# Shaping a minibinder against a transglutaminase-like protease

One arginine stands apart at this site on a putative transglutaminase-like protease: it sits in a loop, while the rest of the site lies in helices. The binder facing it has 90 residues. Nothing here is measured; every structure and outcome is a computed prediction.

Target sequence: MGAARRNPPRRSMERNVAASLVFKTAANTKVAMAIAVANNQGYDAVEETLSITIDGADVPFSELSDHHGGRFHYLEFTEPSEVSVDYRATVHGLGEPDASSPMELIRYVRPSRYAESDRLLPTSYAEFGSLQGAELLHAVRNWVNGELRYVSGSSRGTDGAVETLLHRKGVCRDFAHLAIALLRSKDVPARLAAVYAPGLSPMDFHAVAEAYINGAWHIIDPTGLAPRESMLRITAGRDSSDTAFLSTVGGSLTLKTLKVSASVNGELPVEDPRELVSLR

Starting binder: GLDVEEFKSEFPGNEDLAIHFFSEREGRSLLEKYMKLSKEERKKVREEVREFAKKYPNNFKMTPEQWVELRKKIVAFTKKLAKKYGLDLN

The loop arginine is target R168. Each step mutates the reference, meaning the best design so far, and mutations carry forward only when they improve on it.

## Step 1: D16→N

Binder D16, in helix 2, forms a salt bridge with target R119. D16→N is predicted to make the binder looser than the reference, so D16 stays. The variant has no reliable pose to inspect, but asparagine is nearly the same size as aspartate, which points to the lost charge as the cause.

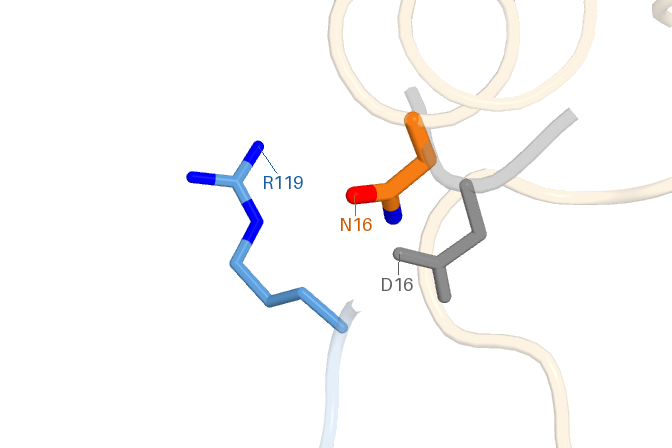
D16→N beside target R119, with the old side chain in gray, the new one in orange and the target in blue. These views use one predicted model apiece and draw its polar contacts as dashes; the discussion ignores those that don't recur across predictions.

## Step 2: R25→T

Binder R25, in helix 3, pairs with the negative charge of target E147. After R25→T, the binder is expected to bind far more loosely, and the mutation is dropped. Its placement on the target is uncertain. A short, neutral threonine probably cannot replace a long, positive side chain reaching toward the glutamate.

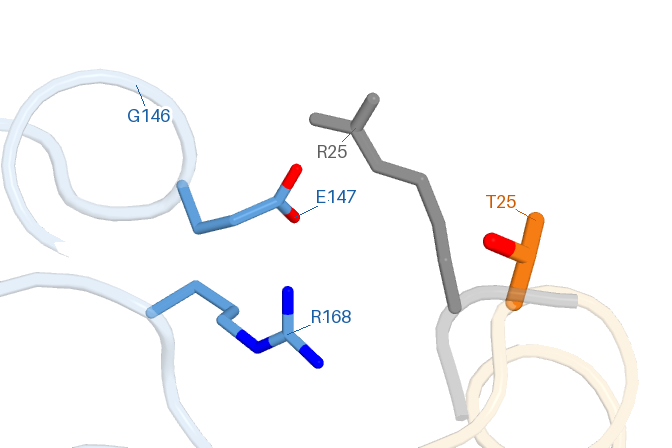
R25→T with target G146, E147 and R168.

## Step 3: P64→K

Binder P64, in helix 5, rests against target Y125. Compared with the reference, P64→K produces much looser predicted binding, so proline remains. No dependable pose emerges. Proline's compact ring often sits well on an aromatic face, and a flexible lysine may lose that fit.

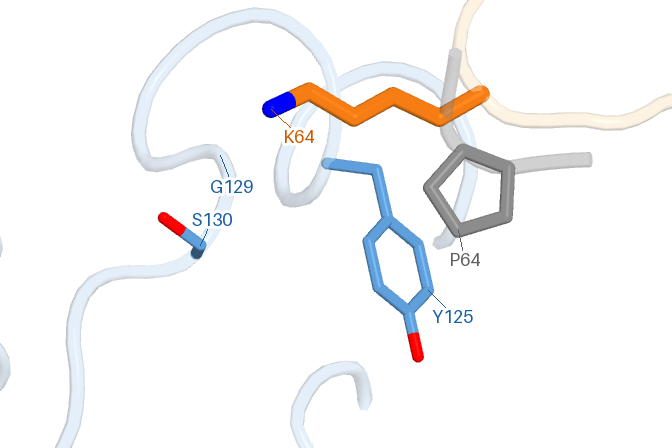
P64→K with target Y125, G129 and S130.

## Step 4: R28→F

Binder R28, in helix 3, lies against target L166 and hydrogen-bonds to its backbone. R28→F is predicted to make a tighter binder, which becomes the reference.

F28 trades those contacts for packing against target R168, while binder V68 gains contact with target A126. An aromatic ring can lie along an arginine without charge repulsion, which may explain the gain.

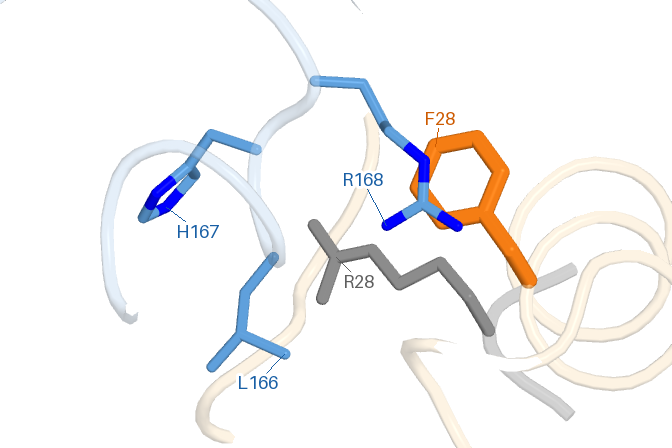
R28→F with target L166, H167 and R168.

## Step 5: V68→K

Binder V68, in helix 5, now sits against target A126. After V68→K, modelled binding is far looser, and valine stays. The pose is unresolved, but a long, charged side chain plausibly suits the small, nonpolar alanine poorly.

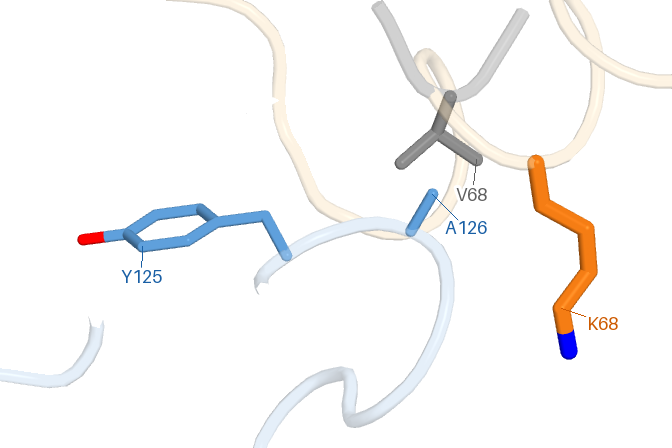
V68→K with target Y125 and A126.

## Step 6: P64→L

Leucine replaces binder P64, the helix 5 proline against target Y125. P64→L produces much looser predicted binding than the reference and is discarded. As with lysine, there is no trustworthy pose. Hydrophobicity alone seems insufficient here, suggesting that proline's shape or its restraint of the backbone matters.

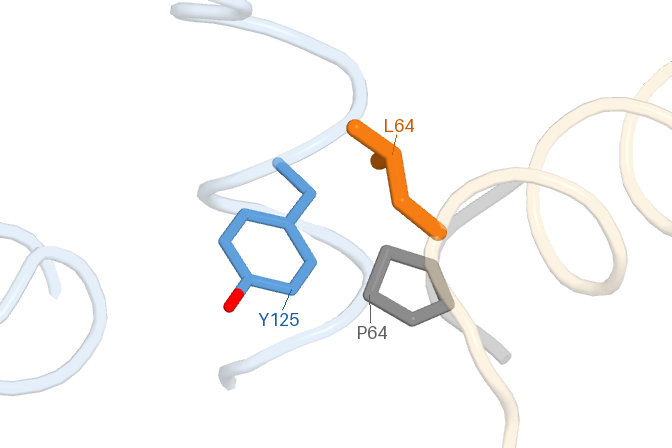
P64→L with target Y125.

## Step 7: K8→E

Binder K8, in helix 1, only grazes target L166. K8→E is expected to make the binder far looser, so lysine is retained. The variant cannot be placed with confidence. Target E163 is nearby, and reversing the charge could turn an attraction into a repulsion.

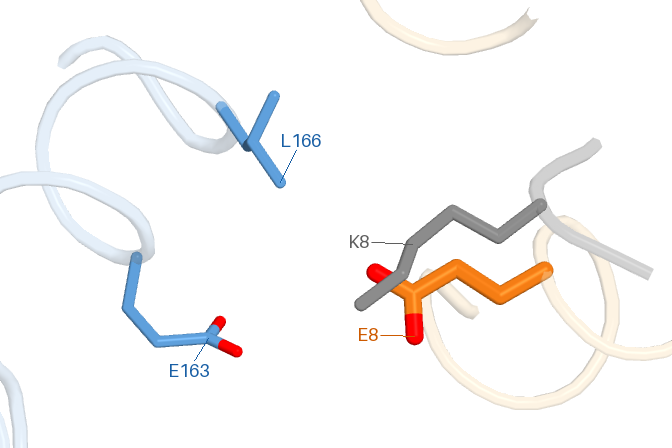
K8→E with target E163 and L166, the variant superimposed on the earlier design's pose.

## Step 8: K8→L

The same binder lysine, at the edge of target L166, becomes leucine. After K8→L, the binder is predicted to bind much more loosely, and K8 again stays.

L8 makes no lasting target contact. Elsewhere, binder V4, F60 and W67 gain packing against target E163, L121 and Y125 respectively, while binder V68 loses target A126. Since a neutral replacement also fares badly, lysine's positive charge may be useful in itself.

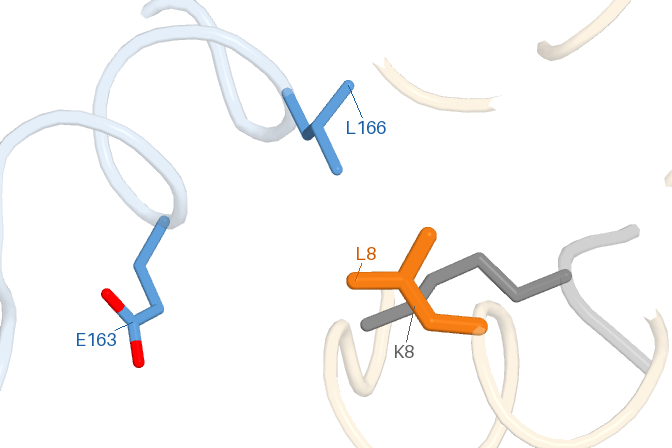
K8→L with target E163 and L166.

## Step 9: F22→L

Binder F22, in helix 2, presses against target L166 and makes a backbone hydrogen bond to target R168. Compared with the reference, F22→L produces tighter computed binding and is carried forward.

L22 keeps both interactions, so the contacts do not explain the gain. The smaller side chain may simply fit more easily.

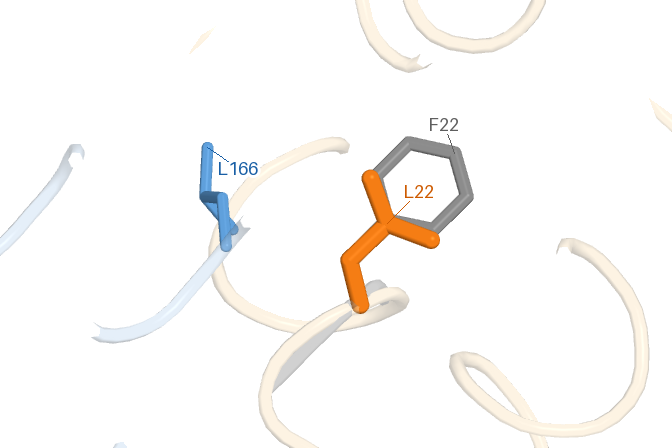
F22→L with target L166.

## Step 10: N59→F/D88→K

Binder N59 and D88 both lie in loops, without persistent target contacts. N59→F/D88→K is predicted to make the binder tighter, and both mutations enter the reference.

F59 settles against target P122, binder W67 gains contact with target L121 and Y125, and K88 still has no steady partner on the target. Added nonpolar packing is a plausible reason, but the charge change could also contribute, and neither mutation is tested alone.

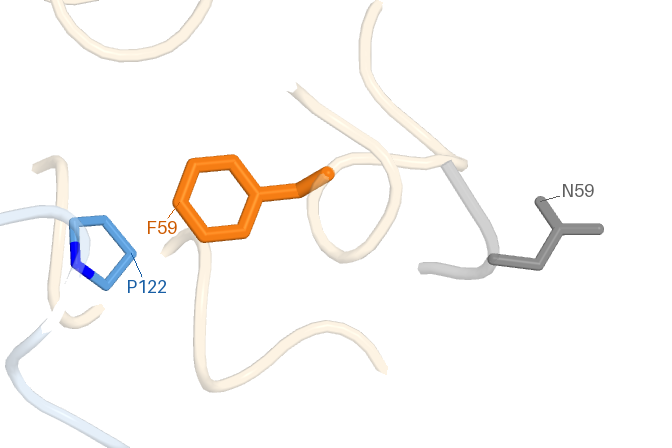
N59→F with target P122, the old binder superimposed on the new pose.

## Step 11: V68→N

Asparagine replaces binder V68, which meets target A126 from helix 5. After V68→N, the binder is expected to bind more loosely, so the reference stands. N68 only brushes A126. Together with the lysine result, this suggests that the position prefers a nonpolar side chain.

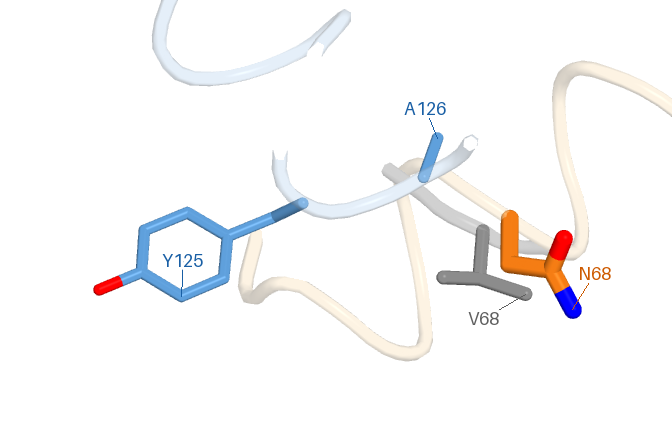
V68→N with target Y125 and A126.

## Step 12: V49→I

Binder V49, in helix 4, has no regular contact with the target. V49→I produces predicted binding roughly equivalent to the reference and is not adopted. I49 also stays off the interface, where an extra carbon probably matters little.

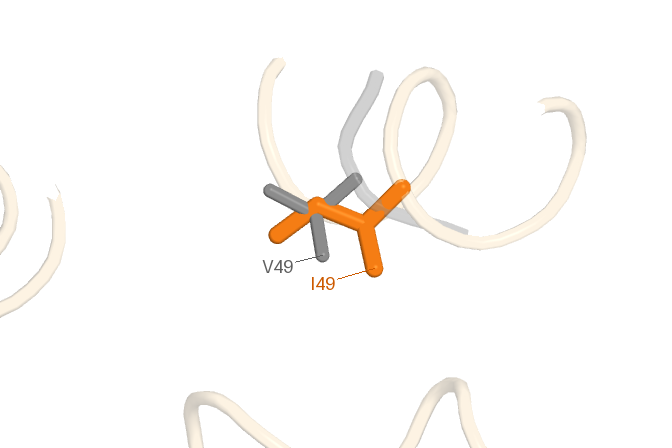
V49→I, with no target residue near enough to draw.

## Step 13: V4→L

Binder V4, in helix 1, nestles against target L166 and H167. V4→L is predicted to make the binder neither appreciably tighter nor looser, and V4 remains.

L4 touches the same residues, so either aliphatic side chain appears adequate. A close approach between the negative charges of binder E5 and target E163 disappears, without evident benefit.

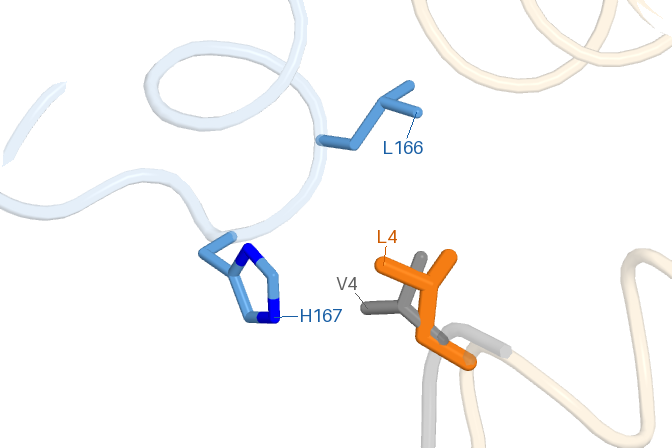
V4→L with target L166 and H167.

## Step 14: H20→F/W67→Y

Binder H20, in helix 2, touches target P122, while binder W67, in helix 5, spans target L121, P122 and Y125. After H20→F/W67→Y, the binder is expected to bind about as before, so neither mutation is kept.

F20 covers target P122, T123 and A126, whereas Y67 retains only P122. A gain at one position may offset a loss at the other, though both changes could also be neutral.

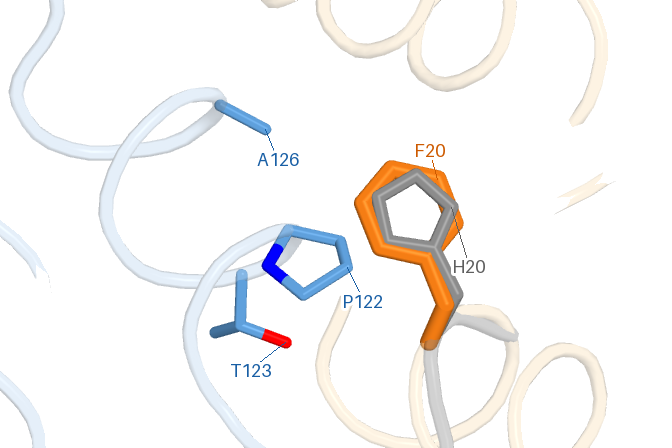
H20→F with target P122, T123 and A126.

## Step 15: R25→K

Lysine replaces binder R25, the helix 3 salt-bridge partner of target E147. R25→K produces modelled binding similar to the reference, which keeps arginine.

K25 makes only marginal contact with E147. Set beside the large loss with threonine, this suggests that a long, positive side chain matters more than the exact salt bridge.

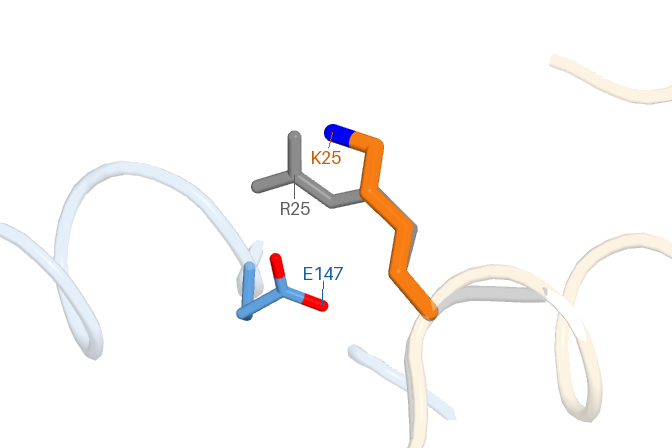
R25→K with target E147.

## Step 16: E24→S

Binder E24, in the loop between helices 2 and 3, lightly touches target R168. E24→S is predicted to make a tighter binder, and this becomes the reference.

S24 forms a backbone hydrogen bond to R168, and binder F28 gains packing against target H167. Because the bond uses the backbone, serine may help indirectly, by letting the loop settle against the target.

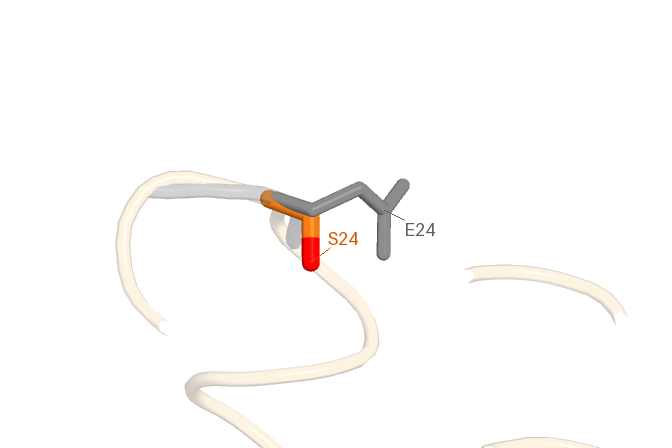
E24→S, with no target residue close enough to be shown.

## Step 17: F60→R/W67→M

Binder F60 lies in a loop without sustained target contact, and binder W67, in helix 5, now rests on target L121 and P122. After F60→R/W67→M, predicted binding is about the same, and the reference is unchanged.

R60 likewise finds no stable target partner, M67 keeps only P122, and binder V68 gains contact with target Y125. Tryptophan seems replaceable in this combination, although the individual effects cannot be separated.

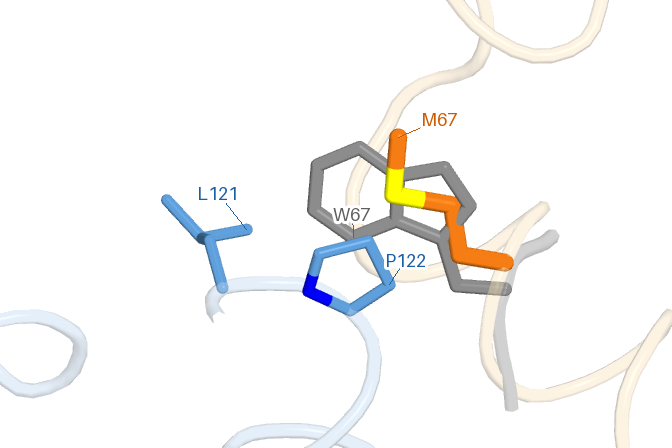
W67→M with target L121 and P122.

## The best design and what this target wants

The best design is the reference from step 16, carrying F22→L/E24→S/R28→F/N59→F/D88→K. It ranks far above the start, and its interface is predicted with confidence.

Final binder: GLDVEEFKSEFPGNEDLAIHFLSSREGFSLLEKYMKLSKEERKKVREEVREFAKKYPNFFKMTPEQWVELRKKIVAFTKKLAKKYGLKLN

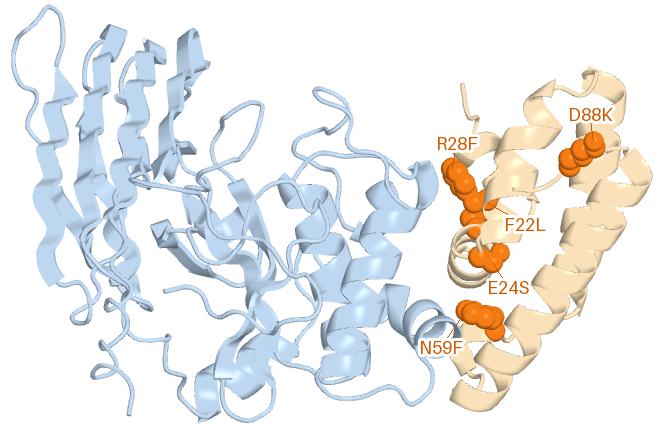
The final complex, with the target in pale blue, the binder in pale orange and side chains that differ from the start as orange spheres.

The predictions favor complementary charges: an acid at binder position 16 for target R119, a long, basic side chain at 25 for target E147, and lysine at 8, near target E163. Binder R71 also pairs with target E127, though no step tests it.

Along target L166, H167 and R168, they favor an aliphatic residue at binder position 4, leucine at 22, phenylalanine at 28 and serine at 24. Binder residues 22 to 24 make backbone hydrogen bonds to R168, and the untested binder S23 also hydrogen-bonds to target T123.

Across target P122, Y125 and A126, they favor nonpolar packing, with proline at binder position 64 and valine at 68. Phenylalanine at 59 is supported only alongside lysine at 88, while positions 20 and 67 tolerate the paired changes tried. The changes to avoid, by these predictions, are removing the charges at 8, 16 or 25, replacing the proline at 64, and putting a polar or charged side chain at 68.